# Nanobody variants against a bacterial NYN domain-containing protein

The target was a bacterial NYN domain-containing protein.

Target sequence: MEKIAILVDVQNVYYTCREQYGRHFDYNQFWSQVTQNRTVVKANAYAIASKDPQQRQFHHILRGIGFEVMLKPFIQRSDGSAKGDWDVGIALDGYELAQEVDTVVLVSGDGDFEPLVTRIAQRFQVKVEVYGVPKLTAQHLIDVASQFHPIEHRLLL

Starting nanobody, numbered sequentially along the chain: EVQLVESGGGVVQPGGSLRLSCAASGFTDDNLAMYWYRQAAGIERELIARISSDGIADYVDSVKGRFTISRDNSENTMYLQMNSLRAEDTGLYYCAKVDASGPYPYLLIWGQGTLVTVSS

Predicted starting complex, target first:
């Protein structure tokens, strides 16, 4: 049975689904679709730590679906900007997990992941599937993916 | 006060049919997807069918072609027509809907479950 690793960029998915559709990503439908006839070696949802009880409840819901929730502290910088980007952490985990699976599934439209996708496909001969909102996913990320899955009505709440 | 109530479960022979119903009440947003889950003994609940508010349906492979999900938004009711039932379809069937309250509308509200038994 095909082995997969799943990496979900929670912030990217949240904001792109809200911007394009005014809706939320359906994690239940995604899980059902992506795991059919596959063995999940690892499923990580990368999120920002929060004291908001509703956000903590959302993280518990993700764990109940099957994700390990990876939390970074939210850091407000002195210039008023915020820090909570998971890009490096996702890339490091993706590179490591690519050695253990047949397919890496990345859920993000962020074009900064193009080098990760290119590198692990070339080095480890893995397939890389990308899920993203089509109009808000970098074309060069789509171009290097083994398969691109548009996030649209069937994957929205 | 949100509530989902399933009905229509029962005992049926292999190859038979059943129609499950799920009546929803108390939800503030009717534009969210609704779901059928199934739980066999000793197994975690699995999503088997989903229908959007505009009627777009998705199914897992094991039920595709045999089960049909539909919804009647005027009655706030979802249905699951189950045809060509097999022994492995035996289990508790739950309907679920997302609670739209708050900025993280991912909490599923569950019904009580209705038992389907397929036996010869």
């Amino acid at each position: 049975m095909e082995k997969i690793a799943i990496l979900v960029d929670v912030q990217n998915v949240y904001y792109t689904c809200r911007e394009q559709y005014g809706r939320h990503f359906d994690y239940n439908q995604f899980w059902s679709q992506v795991t059919q006839n596959r063995t999940v070696v690892k499923a990580n949802a990368y999120a920002i730590a929060s004291k908001d009880p509703q956000q903590r409840q959302f993280h518990h819901i993700l764990r109940g679906i099957g994700f390990e929730v990876m939390l970074k502290p939210f850091i407000q910088r002195s210039d008023g900007s915020a820090k909570g980007d998971w890009d490096v952490g996702i890339a490091l985990d993706g590179y490591e997990l690519a050695q253990e699976v047949d397919t890496v599934v990345l859920v993000s439209g962020d074009g900064d992941f193009e080098p990760l996708v290119t590198r692990i496909a070339q080095r480890f001969q893995v397939k890389v599937e990308v899920y993203g909102v089509p109009k808000l996913t970098a074309q060069h990320l789509i171009d290097v993916a083994s398969q691109f899955h548009p996030i649209e009505h069937r994957l929205l709440l | 006060e949100v509530q989902l109530v399933e009905s229509g479960g029962g005992v049926v022979q292999p190859g038979g049919s059943l129609r499950l119903s799920c009546a929803a009440s108390g939800f503030t947003d009717d534009n969210l997807a609704m779901y059928w889950y199934r739980q066999a003994a000793g197994i975690e609940r699995e999503l088997i069918a989903r229908i959007s508010s505009d009627g777009i349906a998705d199914y897992v492979d094991s039920v595709k072609g045999r089960f049909t999900i539909s919804r009647d938004n005027s009655e706030n009711t979802m249905y699951l027509q189950m045809n060509s039932l097999r022994a492995e379809d035996t289990g508790l069937y739950y309907c679920a809907k997302v609670d739209a309250s708050g900025p993280y509308p991912y909490l599923l509200i569950w019904g009580q479950g209705t038992l389907v038994t397929v036996s010869s």

All structures and outcomes here were computed predictions, not measurements from an assay.

1. When Arg50Ala and Tyr104Arg were put into the starting binder, predicted affinity fell. In this parent, Arg50 in CDR2 formed a salt bridge with target Asp26, lay against Gln29 and hydrogen bonded to the target backbone at Arg154 and Leu156. Tyr104 in CDR3 rested on target Gln54, Gln55 and Phe58. The variant could not be placed reliably. Losing either the polar network or the aromatic ring could have been responsible.

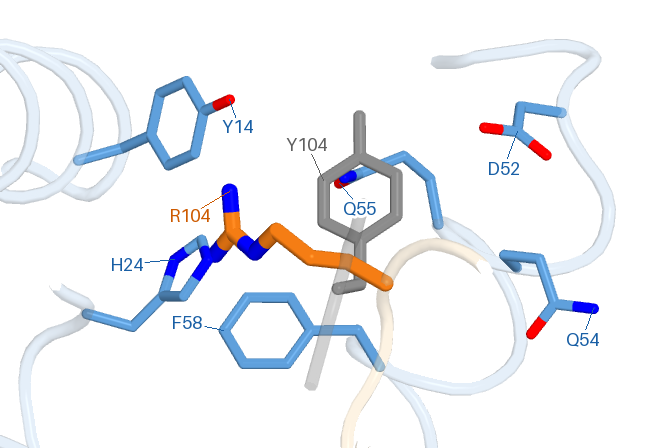
Tyr104Arg near target Gln54, Gln55 and Phe58, with the old side chain in gray, the new one in orange and target residues in blue. The close-ups each come from a single predicted structure, whose polar contacts are dashed; the text goes by what most predictions agree on, which may be fewer bonds.

2. With Pro103Gln and Tyr106Pro, both in CDR3, the modelled complex seemed more loosely bound than the parent's. Pro103 had touched target Gln54, while Tyr106 had hydrogen bonded to target His24 and contacted Tyr27, Phe58, Ile61 and Leu157. No dependable binding mode emerged. Besides removing a large ring, the pair moved a rigid proline along the loop, which may have changed its shape.

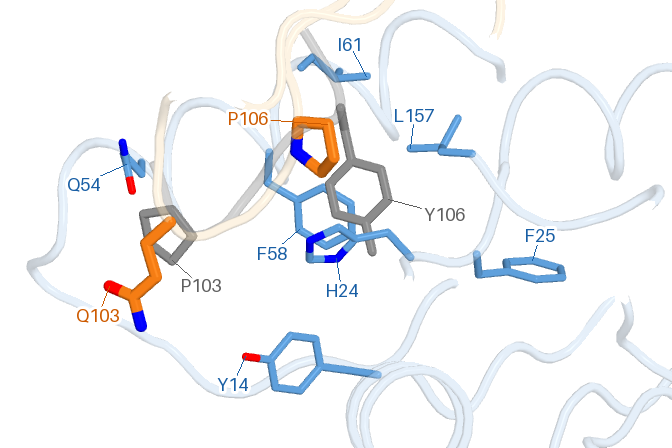
Tyr106Pro and Pro103Gln with target His24, Gln54, Phe58 and Ile61.

3. Introduced into the parent, Leu32Met in CDR1 and Arg50Tyr in CDR2 produced a predicted loss in binding. Leu32 had leaned on target Leu157, and the new contacts were too uncertain to describe. Tyrosine can donate a hydrogen bond but has no positive charge to pair with target Asp26, a plausible cost that could not be separated from the methionine's effect.

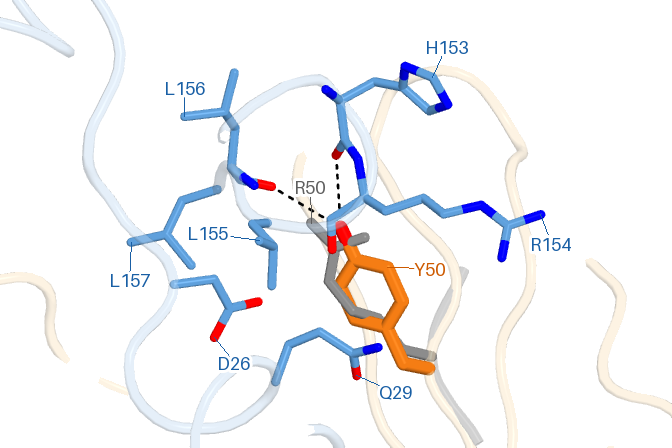
Arg50Tyr with target Asp26, Gln29, Arg154 and Leu156.

4. Relative to the parent, the CDR3 variant with Tyr104Trp and Tyr106Thr was predicted to bind better. Trp104 kept the contacts with target Gln55 and Phe58 and reached Tyr14 in place of Gln54. The smaller Thr106 retained only target Phe58 and Ile61, giving up the His24 hydrogen bond. Binder Pro105 gained contact with target Leu157 as binder Leu32 lost it. The broader indole may have suited this aromatic patch, though neither mutation was tried alone. Both were carried forward.

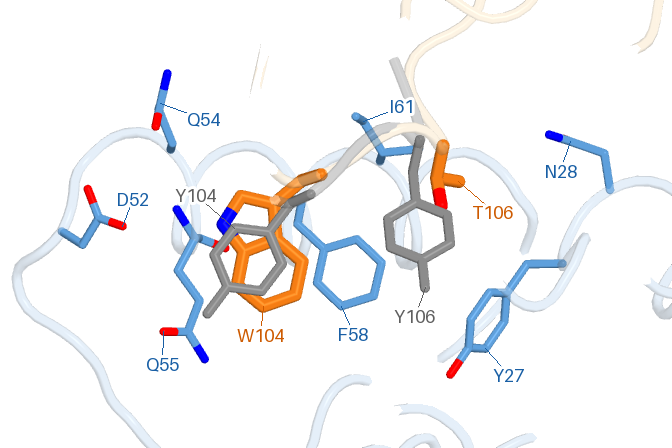
Tyr106Thr and Tyr104Trp with target Gln54, Gln55, Phe58 and Ile61.

5. With Ser53Tyr and Ile56Asn in CDR2, the binder was expected to bind less tightly than the new parent. Ser53 had hydrogen bonded to target Arg23, whereas Tyr53 found no lasting partner. Ile56 had lain against target His153 and Arg154, but the polar Asn56 only grazed His153. Renewed contact between binder Leu32 and target Leu157 apparently did not compensate.

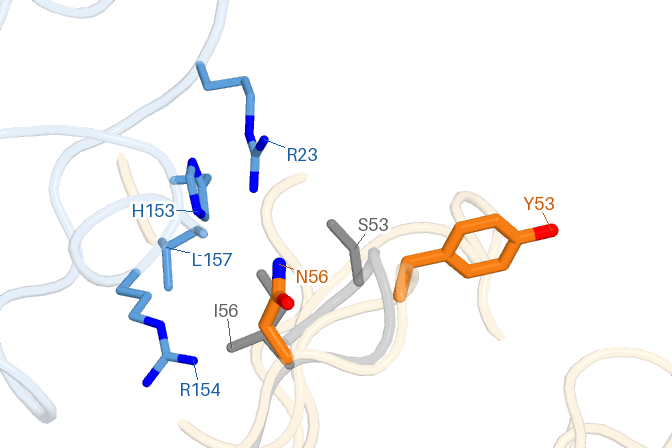
Ile56Asn and Ser53Tyr with target Arg23, His153 and Arg154.

6. When Tyr35His in CDR1 and Val98Leu in CDR3 went into the parent, predicted affinity fell sharply. Tyr35 had both packed against and hydrogen bonded to target Asp26, and Val98 had touched target Leu157. The variant's position on the target was unresolved. Histidine may have been too short to replace the tyrosine hydroxyl, or leucine too bulky for the valine's space.

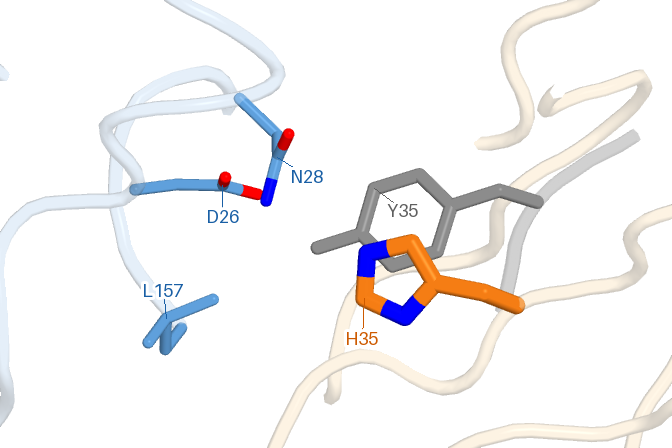
Tyr35His with target Asp26, Asn28 and Leu157.

7. With Ala100Ile in CDR3, the computed complex seemed more loosely bound than the parent's. Ala100 had made no persistent contact with the target, and the variant gave no trustworthy arrangement, so contacts did not explain the loss. A bulky, branched side chain might have disturbed the loop's conformation.

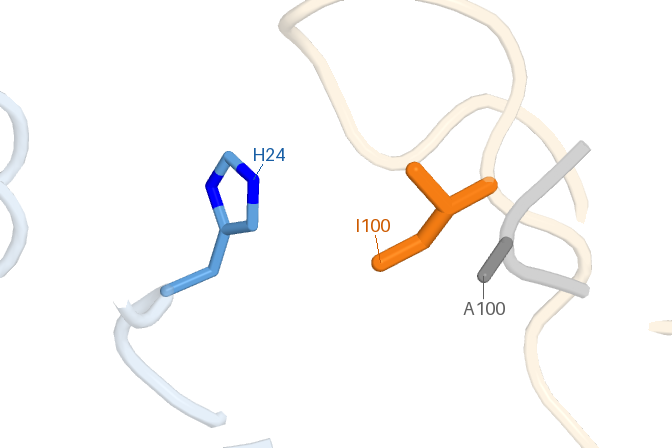
Ala100Ile with target His24.

8. Introduced alone into the parent, Asp54Ser in CDR2 produced a large loss in predicted binding. Asp54 had only brushed target His153, and the variant could not be positioned with confidence. So faint a contact did not account for the drop. The aspartate may instead have supported the CDR2 turn or supplied a useful negative charge near the target's arginines.

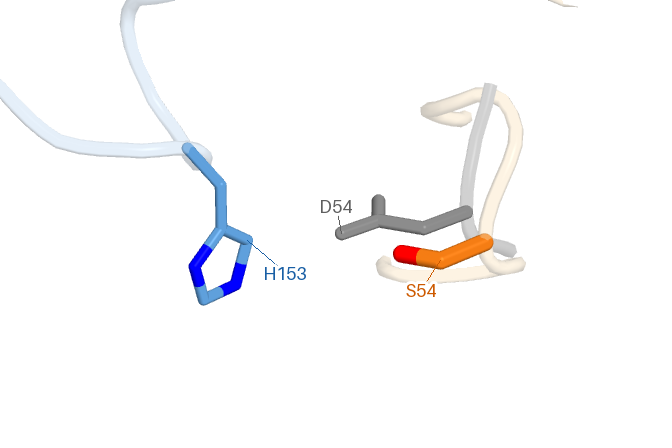
Asp54Ser with target His153.

9. Relative to the parent, the variant with Trp104Thr and Thr106Met was predicted to bind far worse. In the parent's CDR3, Trp104 covered target Tyr14, Gln55 and Phe58, and Thr106 met target Phe58 and Ile61. The new geometry was uncertain. Threonine offers much less surface than an indole, which may have left the aromatic patch uncovered, although methionine could also have contributed.

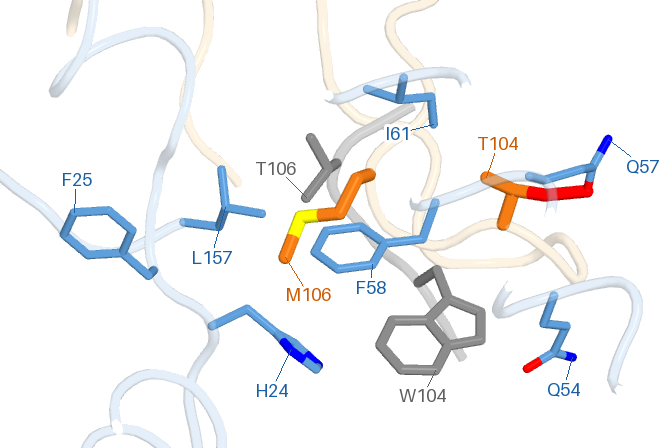
Thr106Met and Trp104Thr with target Gln54, Gln57, Phe58 and Ile61.

10. With Ser53Phe and Asp54Val, the binder was expected to bind much less tightly than the parent. These mutations made a polar stretch of CDR2 hydrophobic, replacing the serine that bonded to target Arg23 and the aspartate beside target His153. No reliable complex was obtained. Since Asp54Ser alone had been very costly, losing the aspartate may have been sufficient here too.

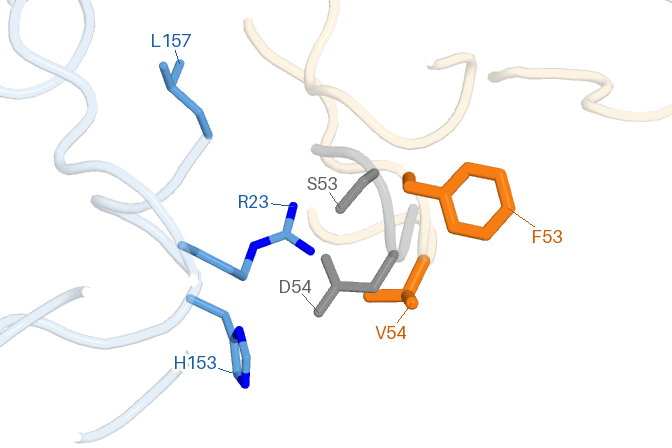
Ser53Phe and Asp54Val with target Arg23, His153 and Leu157.

11. When Ala33Val in CDR1 and Ala57Thr in CDR2 were put into the parent, predicted affinity rose sharply. Ala33 had scarcely reached target Asp26, whereas Val33 settled against target Leu157. Binder position 57 only skimmed target Arg154, both before and after. Added hydrophobic packing on the leucine was the most visible explanation, but the threonine's share remained unknown. This variant became the parent.

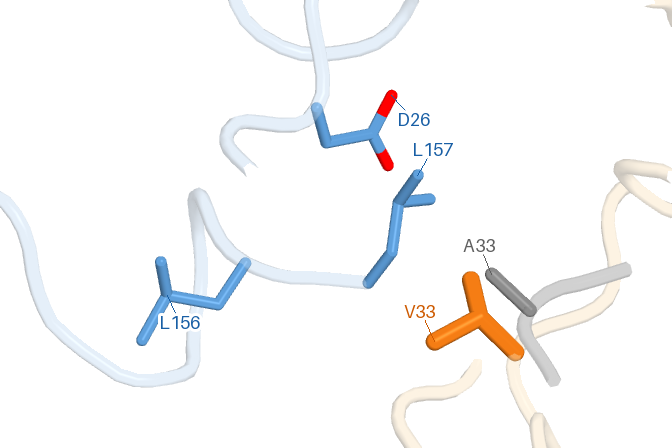
Ala33Val with target Asp26, Leu156 and Leu157.

12. With Leu108Met in CDR3, the modelled complex seemed more tightly bound than the parent's. Both side chains rested on target Asn28, and the differences lay elsewhere. Binder Tyr35 gained packing against that asparagine, binder Tyr37 formed a hydrogen bond to it, and the backbone of binder Pro103 bonded to target Tyr14. Meanwhile Pro103 left target Gln54, and binder Thr106 left target Phe58 and Ile61. The flexible, unbranched methionine may have let the interface settle differently. It was carried forward.

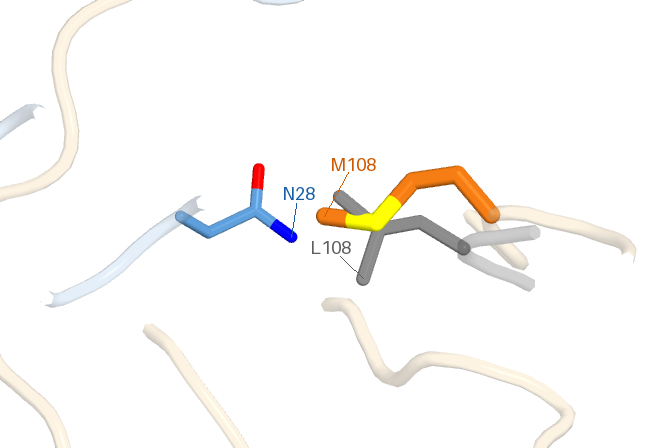
Leu108Met with target Asn28.

13. Introduced into the parent, Val33Arg in CDR1 and Ile56Trp in CDR2 produced a large predicted loss in binding. Val33 had sat against target Leu157 and Ile56 against target Arg154. Where their replacements lay could not be established. A long, charged arginine seemed a poor partner for leucine, and tryptophan may have crowded a site that accommodated isoleucine.

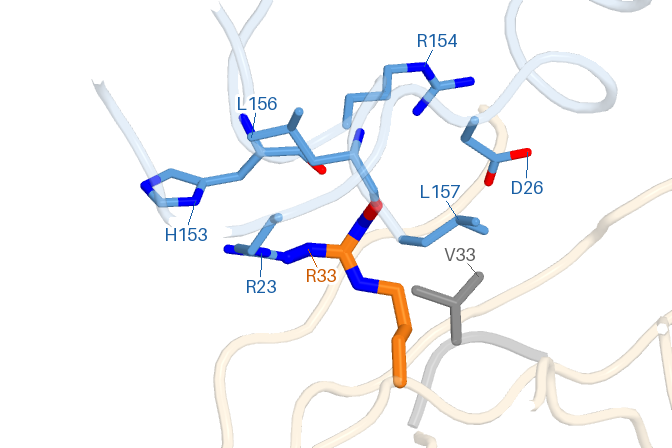
Val33Arg with target Arg23, Asp26 and Leu157.

14. Relative to the parent, the CDR1 variant with Asp30Ser and Asn31Asp was predicted to bind about the same. Neither residue at position 30 engaged the target consistently. Asn31 had touched target Leu157 and Asp31 did not, which suggested that this contact mattered little. The parent was retained.

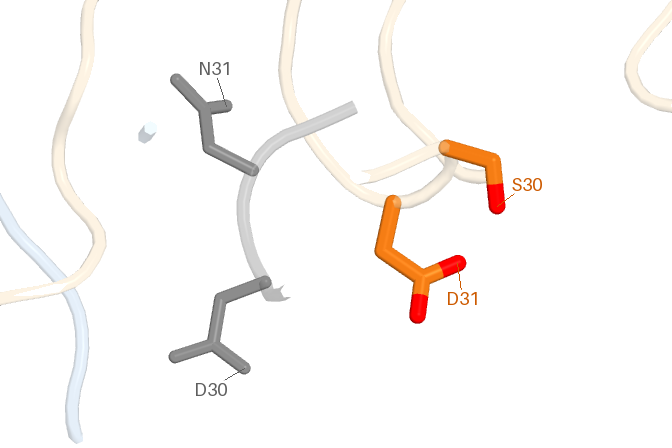
Asn31Asp and Asp30Ser, with the old binder laid onto the new pose and no target residue close enough to draw.

15. With Ser101Glu in CDR3, the binder was expected to bind less tightly than the parent. Neither serine nor glutamate held a stable contact with the target, so the contacts offered no explanation. The added negative charge or a change in the loop's preferred shape might have acted indirectly.

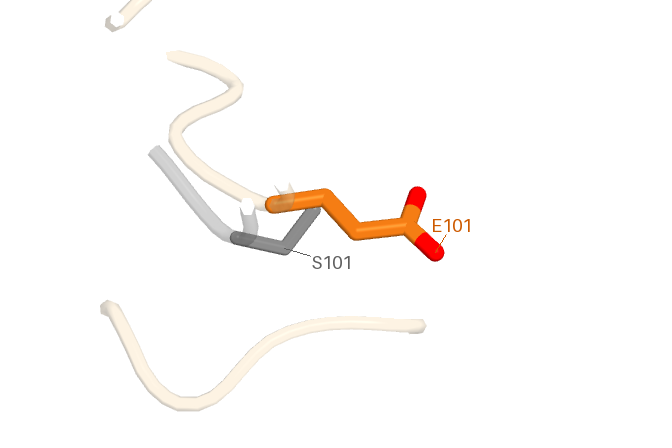
Ser101Glu, with no target residue close enough to draw.

16. When Pro103Thr and Trp104Thr were put into the parent's CDR3, predicted affinity fell steeply. Thr103 lost the backbone hydrogen bond to target Tyr14 and made only glancing contacts. Trp104 had spanned target Tyr14, Gln54, Gln55 and Phe58, whereas Thr104 packed only against Tyr14 and hydrogen bonded to Gln55. The parent's backbone hydrogen bond from Thr57 to target Arg154 also disappeared. As in variant 9, the result was consistent with a need for a large ring at position 104, though a second mutation again shared the blame.

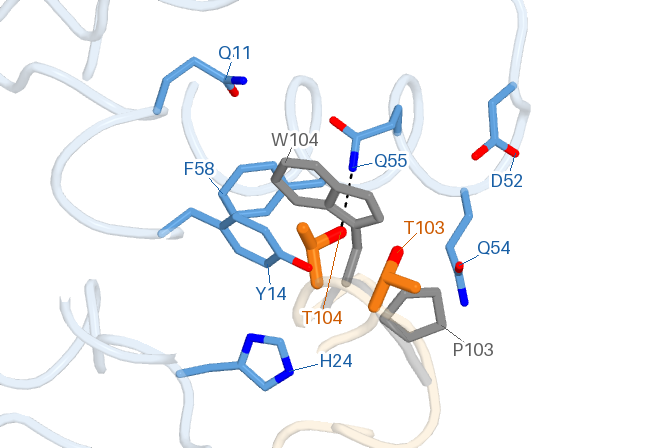
Trp104Thr and Pro103Thr with target Tyr14, Gln54, Gln55 and Phe58.

17. With Arg50Met in CDR2 and Pro105His in CDR3, the modelled complex seemed far more loosely bound than the parent's. Pro105 had nestled against target His24, Phe58 and Leu157, and the variant had no well-defined placement. Methionine could reproduce neither arginine's salt bridge to target Asp26 nor its side-chain hydrogen bonds. Histidine may also have fitted poorly in place of the compact proline.

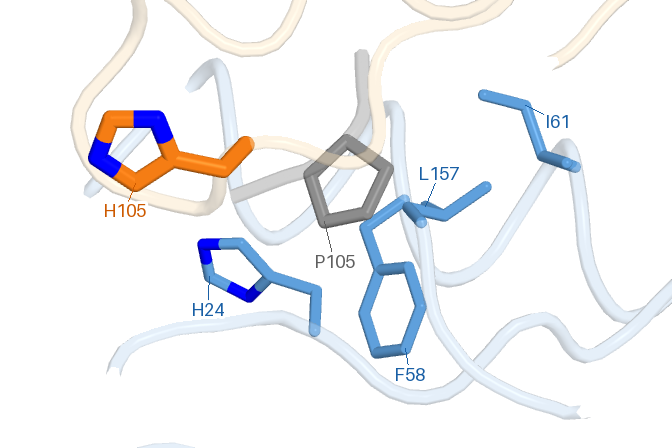
Pro105His with target His24, Phe58, Ile61 and Leu157.

The best design overall was variant 12, which carried Ala33Val, Ala57Thr, Tyr104Trp, Tyr106Thr and Leu108Met. It was predicted to bind far better than the starting nanobody, and its interface was modelled with confidence.

Final sequence: EVQLVESGGGVVQPGGSLRLSCAASGFTDDNLVMYWYRQAAGIERELIARISSDGITDYVDSVKGRFTISRDNSENTMYLQMNSLRAEDTGLYYCAKVDASGPWPTLMIWGQGTLVTVSS

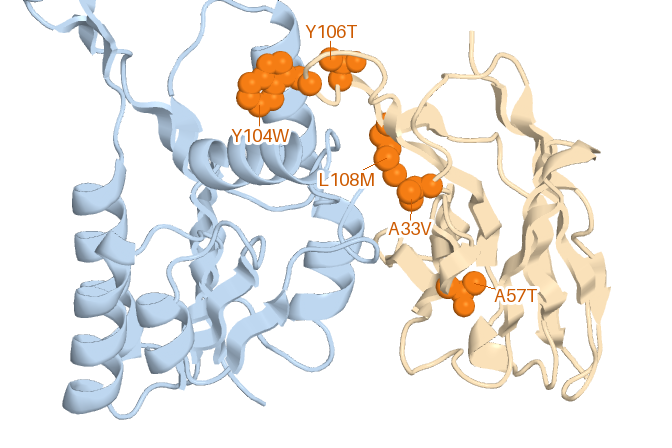
The whole final complex, with the target in pale blue, the binder in pale orange and side chains that differ from the start as orange spheres.

The predictions favored a binder that met target Asp26 and Asn28 with a polar network. Binder Arg50 supplied the salt bridge, Tyr35 and Tyr37 supplied hydrogen bonds, and flexible Met108 packed alongside. Target Arg154 was held by a salt bridge from binder Asp58, packing from Ile56 and the backbone of Thr57. The framework added Leu47 against target Asn28 and Ser32, and Val60 and Asp61 against target Gln36.

On the hydrophobic surfaces, the predictions favored a large aromatic residue at binder position 104, with tryptophan covering target Tyr14 and Phe58. Compact nonpolar binder residues, Val33, Val98 and Pro105, surrounded target Leu157. Position 106 did not need a ring when Trp104 was present, and its threonine ended up against target Gln54 and Gln57.

The predictions disfavored variants that replaced binder Arg50, Tyr35 or the prolines at 103 and 105, shrank Trp104, put an aromatic residue at 53 or arginine at 33, or exchanged Ile56 for asparagine or tryptophan. All of that evidence came from paired mutations. The single mutations Asp54Ser, Ala100Ile and Ser101Glu also lowered predicted binding, so aspartate at 54 and small, neutral residues at 100 and 101 appeared worth keeping despite making little or no contact with the target.